User: Which surface does this nanobody cover on its target, a RusA family crossover junction endodeoxyribonuclease from Alphaproteobacteria?

Target: MSVELEFPIEFVVQGTPVSLQAKRAEALKAWRTRVREASYSGLPEGHFSTDRPVSVTLYYFPDGQMQGDVDNIVKPVLDALCRHIYFDDHQVERVWVQKFEPGRLFEFRQPSKALSEALTGPKPLLYVRLGDDPTEGLV

Starting nanobody: QLQLVESGGGLVQAGGSLRLSCTASGSPDQMGWFRQGPGKEREFVAVIYGDGDYTYYVDSVKGRFTISRDNAKNTLYLQMNSLKSEDTAVYYCAAKVLIGGKATDYWGKGTRVTVSS

Backbone model:
């Protein structure tokens, strides 16, 4: 009867992430809106938020050297998804954030279709993945 | 335990308008409208997130339907304009309540909307 979210949820947000330190509230609000709008490409229609624990992976692909610190892009993205995909930030058990600047060598083992498209697509962009397995990626 | 009571359905000519209401017996965390047309599966229509911060609509109703919520009255609304025959369906109010970190879904009994051409 109800439509349950299926994981992983993957999507790409075009553009440069707005830092938590942004001086203009309008820029931060617009970025959160862009994140939410992009998320619909990774969601089926008609979802309520999940009550399950989630893990979040953020891969940022700038078009040059990143301005600012990589951790400052995390909170605005989580805020955009709160009360949209999940109810509360307490459900987020793990965040992996990493930048991939041009000219550095990196390799992804068996990238998903969404990640493959991000890797070859126009930069800058942010790849976002939400998972429901809290043990995923433990070393 | 949460009860949802819909009202406002009826027979209307194409191009007309209706306003649906759904009164909740408490204050759910999320509310939305779904519908089921003849011989079809139940489909999403619109959802309102948080305390009314933002809304999302299925493409077929965008620009014609408006979802809103009066939190003081625990009432959800669906303003339906420019109605088409394909909007004929039973419309269900749905809500999700988070208690102790666990969400439970609640559904109303539905209200029938018939759009005649």

Reply: It covers several loops, the amino terminus and one side of a helix, a surface that mixes aromatic, polar and charged side chains. All structures and changes in binding described here are predictions, not measurements. Numbering runs sequentially along each chain and follows no antibody scheme. Each trial is compared with the reference, the best design so far.

User: What does I to R at position 99 do?

Reply: Predicted binding is about the same, so the starting design remains the reference. Neither side chain keeps a lasting contact with the target. Elsewhere, binder F34 loses touch with target F48 and binder D105 loses its hydrogen bond to target S2, at no evident cost.

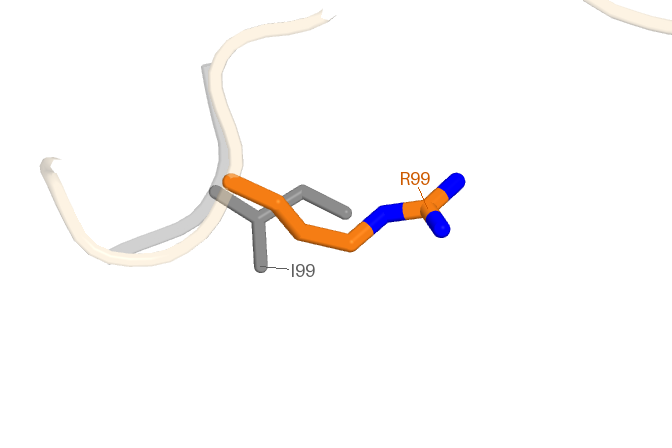
I to R at position 99, old side chain gray and new orange, with no target residue near enough to appear in blue. Dashes in these pictures mark polar contacts in a single prediction; the text follows the consensus of the predictions, so the two can differ.

User: And K to A at position 96?

Reply: This substitution is predicted to improve binding and enters the reference. Lysine lies against target F48 and F87, whereas alanine touches only F48. That ring also gains binder D105 as a neighbor and loses binder F34. A small, uncharged side chain probably fits this aromatic patch more easily.

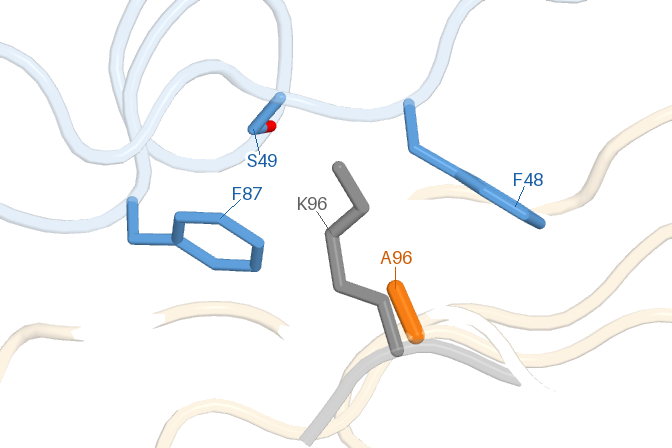
K to A at position 96, with target F48, S49 and F87.

User: What about A to E at position 96?

Reply: It underperforms in silico, so A96 stays. Glutamate keeps target F48, reaches F87 and hydrogen bonds to the S49 backbone, while binder D105 comes off target F48. The cost of enclosing a long, charged side chain may outweigh the added contacts.

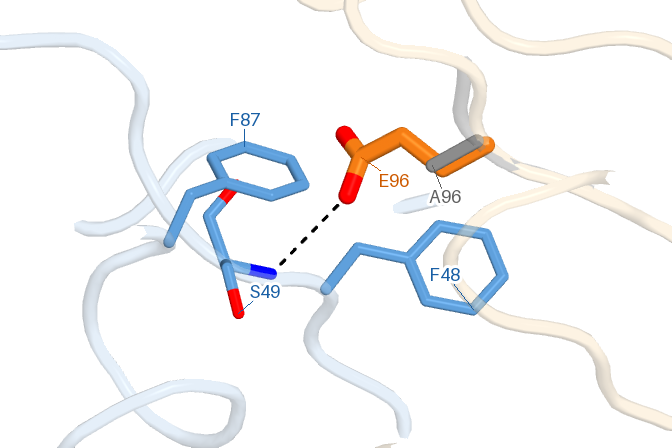
A to E at position 96, with target F48, S49 and F87.

User: Next door, how does A to Y at position 95 fare?

Reply: It is inferior by the score and is dropped. Both residues only graze target F48, so the contacts leave the loss unexplained.

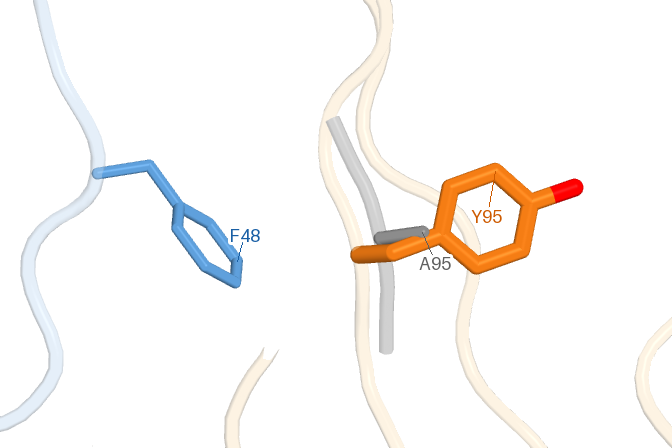
A to Y at position 95, with target F48.

User: What about D to E at position 51 with Y to W at position 56?

Reply: The pair performs like the reference in silico and is not kept. Binder D51 only brushes target R83, and glutamate finds no stable partner. At position 56, tryptophan retains tyrosine's contact with target Y40 and extends to E45 and H47, yet the wider coverage brings no net gain.

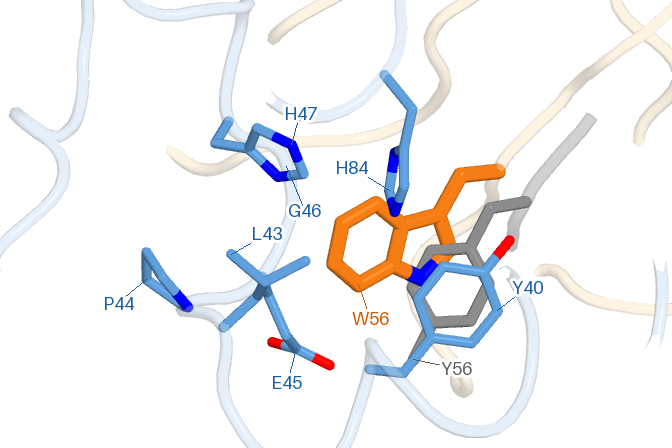
Y to W at position 56, with target residues including Y40, E45 and H47.

User: And Q to E at position 30 with G to A at position 32?

Reply: This variant outperforms in silico and becomes the reference. Glutamate preserves glutamine's contacts with target F48 and F87 and its hydrogen bonds to S49, now also resting against S49, but loses the bond to the R83 backbone. Alanine's methyl group meets target F48, which glycine scarcely reaches. Binder Y49 also gains a hydrogen bond to target Y40 and trades packing against H47 for R83. A snugger fit around target F48 is a plausible cause, though this trial cannot separate the substitutions.

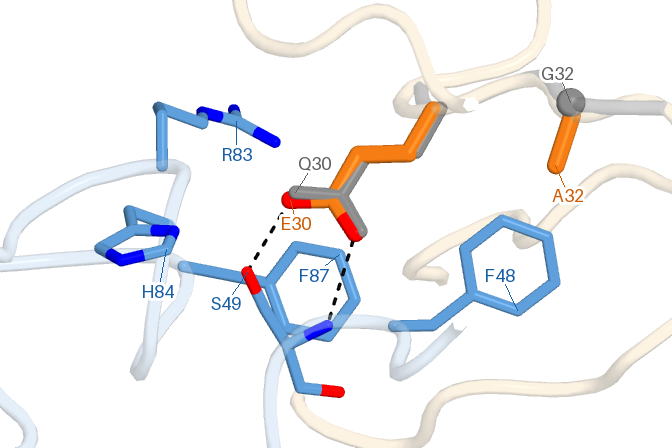
Q to E at position 30 and G to A at position 32, with target F48, S49, R83 and F87.

User: What comes of Y to W at position 54?

Reply: Predicted binding holds level, and Y54 stays. Tyrosine lies against target R36 and Y40, while tryptophan keeps R36 and exchanges Y40 for E37 and H84. Either ring seems to serve along this helix.

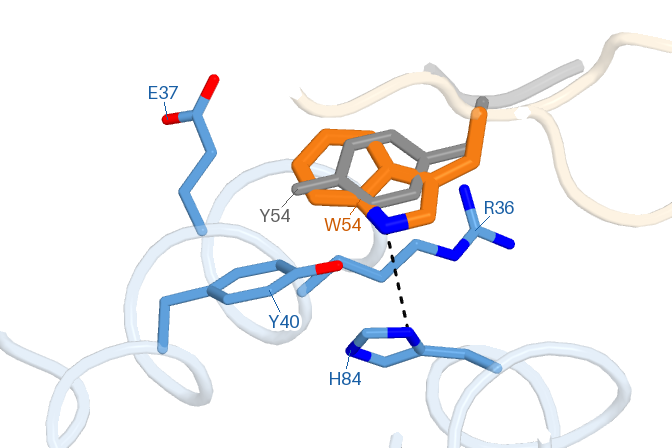
Y to W at position 54, with target R36, E37, Y40 and H84.

User: How about E to N at position 30 with K to R at position 102?

Reply: The two are neutral by the score, leaving the reference as it is. The shorter asparagine no longer lies against target S49 or F87, but it still touches F48 and hydrogen bonds to S49, which may be enough. Either basic residue at position 102 only skims target D51.

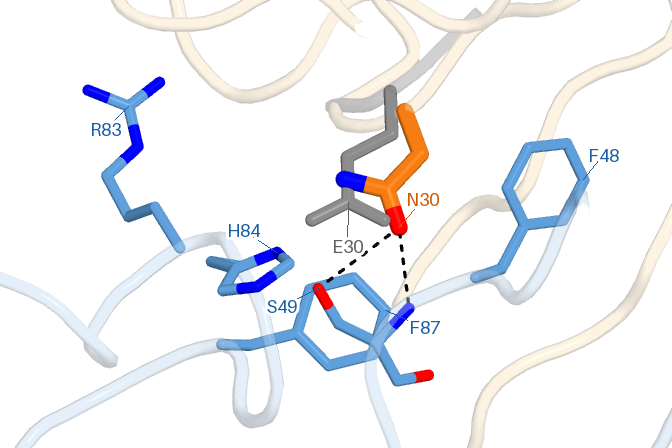
E to N at position 30, with target F48, S49 and F87.

User: What of Y to F at position 49 with G to D at position 52?

Reply: Together they are predicted to improve binding, and both join the reference. Without the hydroxyl, binder residue 49 gives up hydrogen bonds to target Y40 and H47. Its ring keeps target H84 and moves from R83 to R36. Aspartate forms a salt bridge with target R36, where glycine has no steady partner. Engaging that arginine with both a ring and an opposite charge may explain the gain, but neither substitution is isolated.

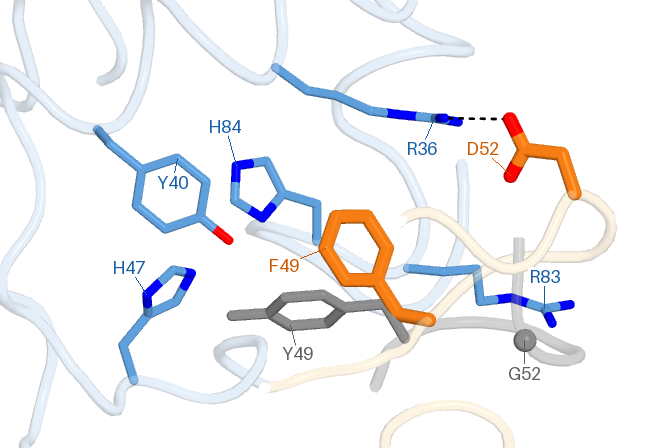
Y to F at position 49 and G to D at position 52, with target R36, Y40, H47 and H84.

User: And A to Y at position 32 with A to H at position 103?

Reply: This variant is far inferior by the score and is discarded. In the reference, binder A32 touches target F48, and binder A103 sits against target D51 and F87, its backbone hydrogen bonded to that aspartate. The variant cannot be placed reliably on the target. Crowding at either alanine site is a reasonable guess.

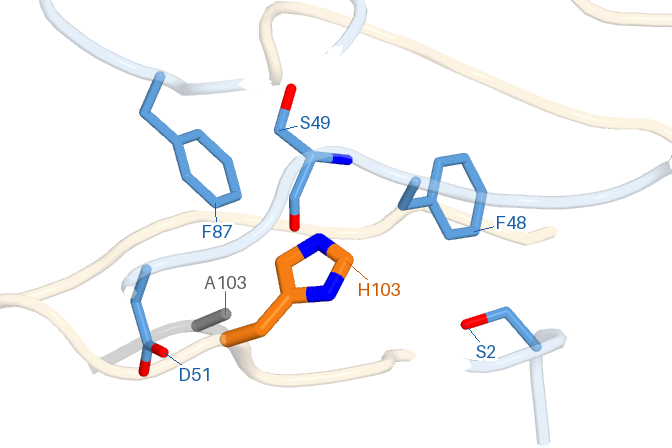
A to H at position 103, laid onto the earlier design's pose, with target F48, D51 and F87.

User: What about L to W at position 98 with A to W at position 103?

Reply: They are predicted to impair binding severely, so neither is kept. Binder L98 and A103 both rest on target F87 in the reference, but the variant's position is too uncertain to assign contacts. This trial and the previous one both enlarge residue 103, which suggests limited room there without proving it.

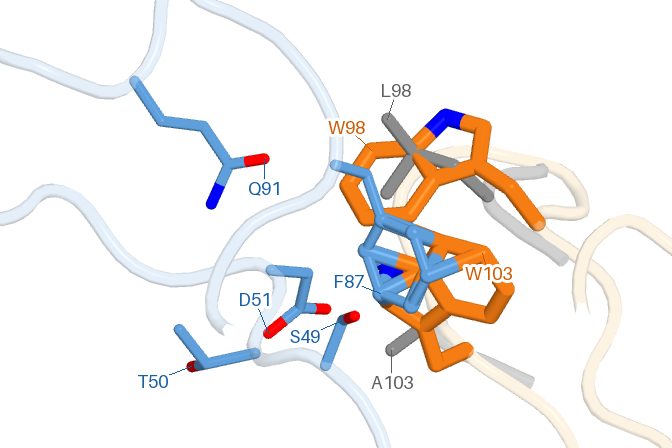
L to W at position 98 and A to W at position 103, with target D51, F87 and Q91.

User: What does E to Q at position 30 do alone?

Reply: It ties in silico, and E30 stays. Glutamine retains contact with target F48 and R83 and the hydrogen bonds to S49, adding bonds to the backbones of R83 and H84. The charge appears dispensable, which hints that binder A32 matters more in the earlier pairing of positions 30 and 32.

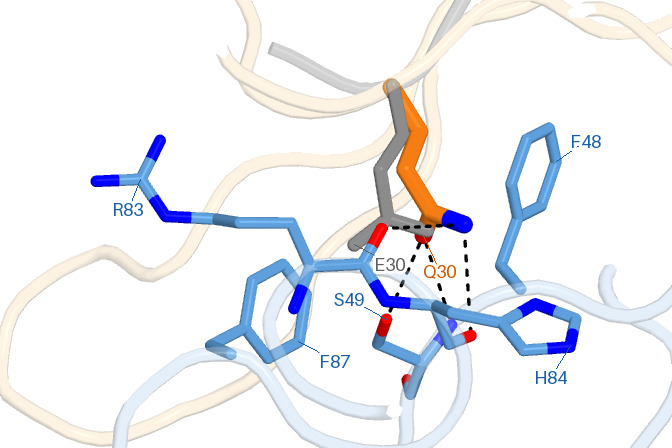
E to Q at position 30, with target F48, S49, R83 and H84.

User: And E to Q at position 30 together with D to N at position 105?

Reply: No real change in binding is predicted, so the reference stands. Glutamine again touches target F48 and hydrogen bonds to S49. Asparagine keeps aspartate's hydrogen bond to target S2 and also meets F48. Neutral amides can apparently stand in for both acids.

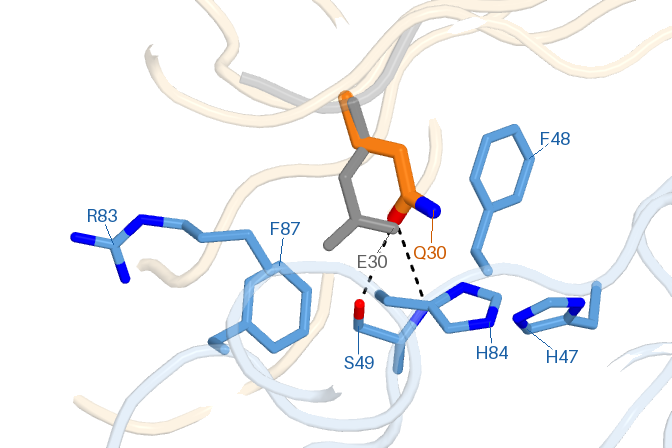
E to Q at position 30, with target H47, F48, S49 and R83.

User: How does E to Y at position 30 compare?

Reply: It underperforms in silico and is set aside. Tyrosine still touches target F48 and bonds to the H47 backbone, but loses the S49 hydrogen bonds and the R83 contact. Binder A32 and A94 also part from target F48, while binder W107 reaches it. The ring likely disturbs both the polar anchor and the surrounding fit.

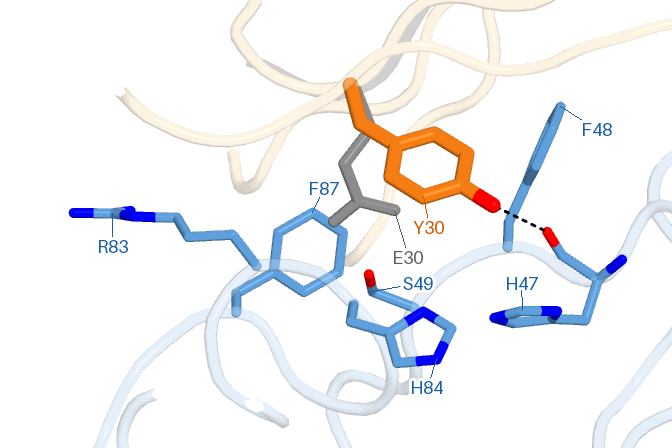
E to Y at position 30, with target H47, F48 and S49.

User: What about D to Y at position 52 with V to Y at position 97?

Reply: By the score the pair is greatly inferior, and it is dropped. Binder Y52 loses the salt bridge to target R36 and finds no lasting replacement, while residue 97 only grazes target F87 in either form. The lost charge pair is a likely contributor, though binder Y97 may carry its own cost.

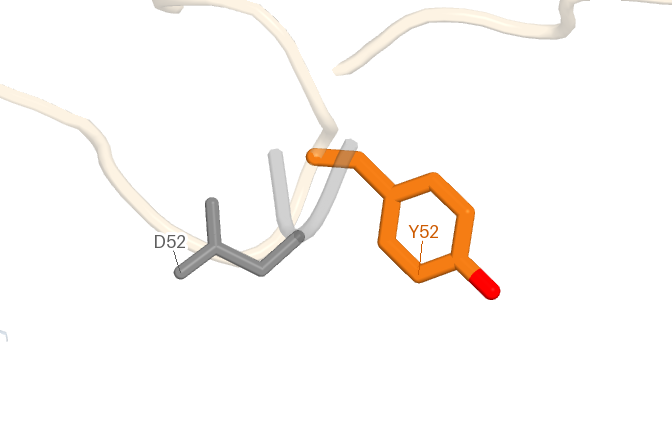
D to Y at position 52, with the old binder laid onto the new pose and no target residue close enough to draw.

User: And E to V at position 30?

Reply: Valine is predicted to impair binding sharply, so E30 remains. It touches target F48 but loses S49 and R83, while elsewhere binder Y54 gains target Y40. Glutamate, glutamine and asparagine all hydrogen bond to target S49, and tyrosine and valine do not, so those bonds seem to be what this position needs.

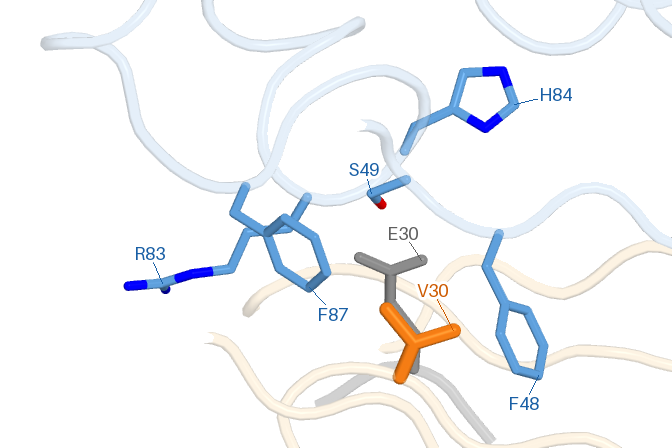
E to V at position 30, with target F48, S49 and R83.

User: What happens with A to K at position 96 plus D to T at position 105?

Reply: The variant underperforms in silico by a wide margin and is rejected. Lysine touches target F48 and F87, as alanine does in this reference, and adds a salt bridge to E4 and a bond to the S49 backbone. Threonine trades the hydrogen bond to target S2 for contact with F48. The loss fits a preference for a small residue at position 96, but threonine's share is unknown.

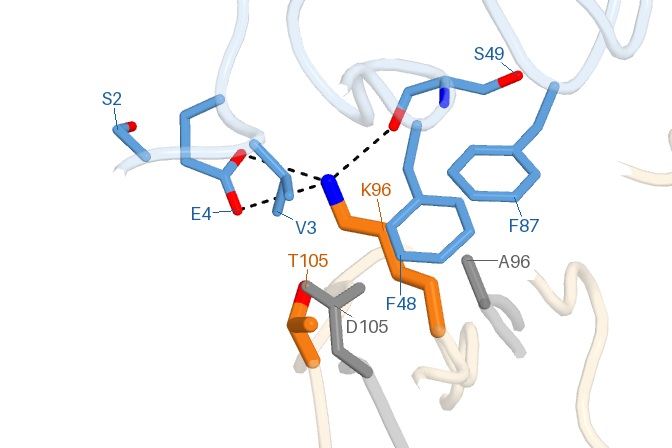
A to K at position 96 and D to T at position 105, with target S2, E4, F48 and F87.

User: How about D to Y at position 29 with D to H at position 105?

Reply: The result is comparable by the score, and the reference is unchanged. Tyrosine gives up the salt bridge to target R83 but lies against R83 and F87. Histidine exchanges the bond to target S2 for contact with F48. New packing may offset the lost polar interactions.

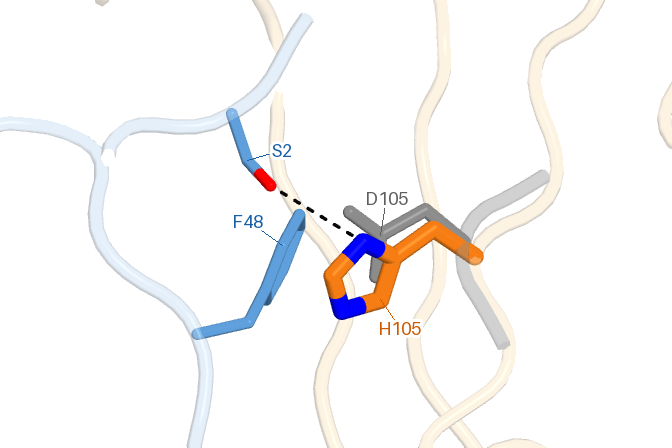
D to H at position 105, with target S2 and F48.

User: Which design is best overall?

Reply: It carries Q to E at position 30, G to A at position 32, Y to F at position 49, G to D at position 52 and K to A at position 96. It far outperforms the starting nanobody in silico.

Final design: QLQLVESGGGLVQAGGSLRLSCTASGSPDEMAWFRQGPGKEREFVAVIFGDDDYTYYVDSVKGRFTISRDNAKNTLYLQMNSLKSEDTAVYYCAAAVLIGGKATDYWGKGTRVTVSS

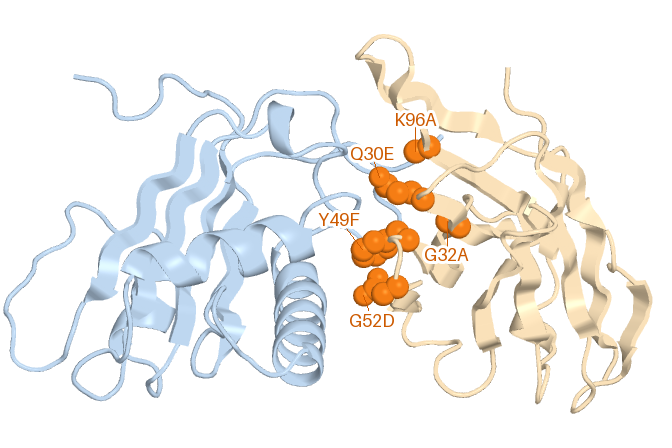
The whole final complex, target pale blue and binder pale orange, with side chains that differ from the start as orange spheres.

User: What does this target want from a binder?

Reply: The predictions favor a close fit around target F48, supplied by binder A32, A94 and A96 alongside F34, with binder L98 and A103 covering target F87. At binder position 30 they favor glutamate, glutamine or asparagine, each able to hydrogen bond to target S49. Near target R36 they favor binder F49 and D52 together, a ring beside a negative charge. Binder positions 54 and 56 appear to accept tyrosine or tryptophan.

The predictions argue against long, charged side chains at binder position 96, even when these add contacts, and against tyrosine at 95 and valine or tyrosine at 30. Large rings at binder positions 32, 52, 97, 98 and especially 103 also look best avoided, although that evidence comes only from paired substitutions.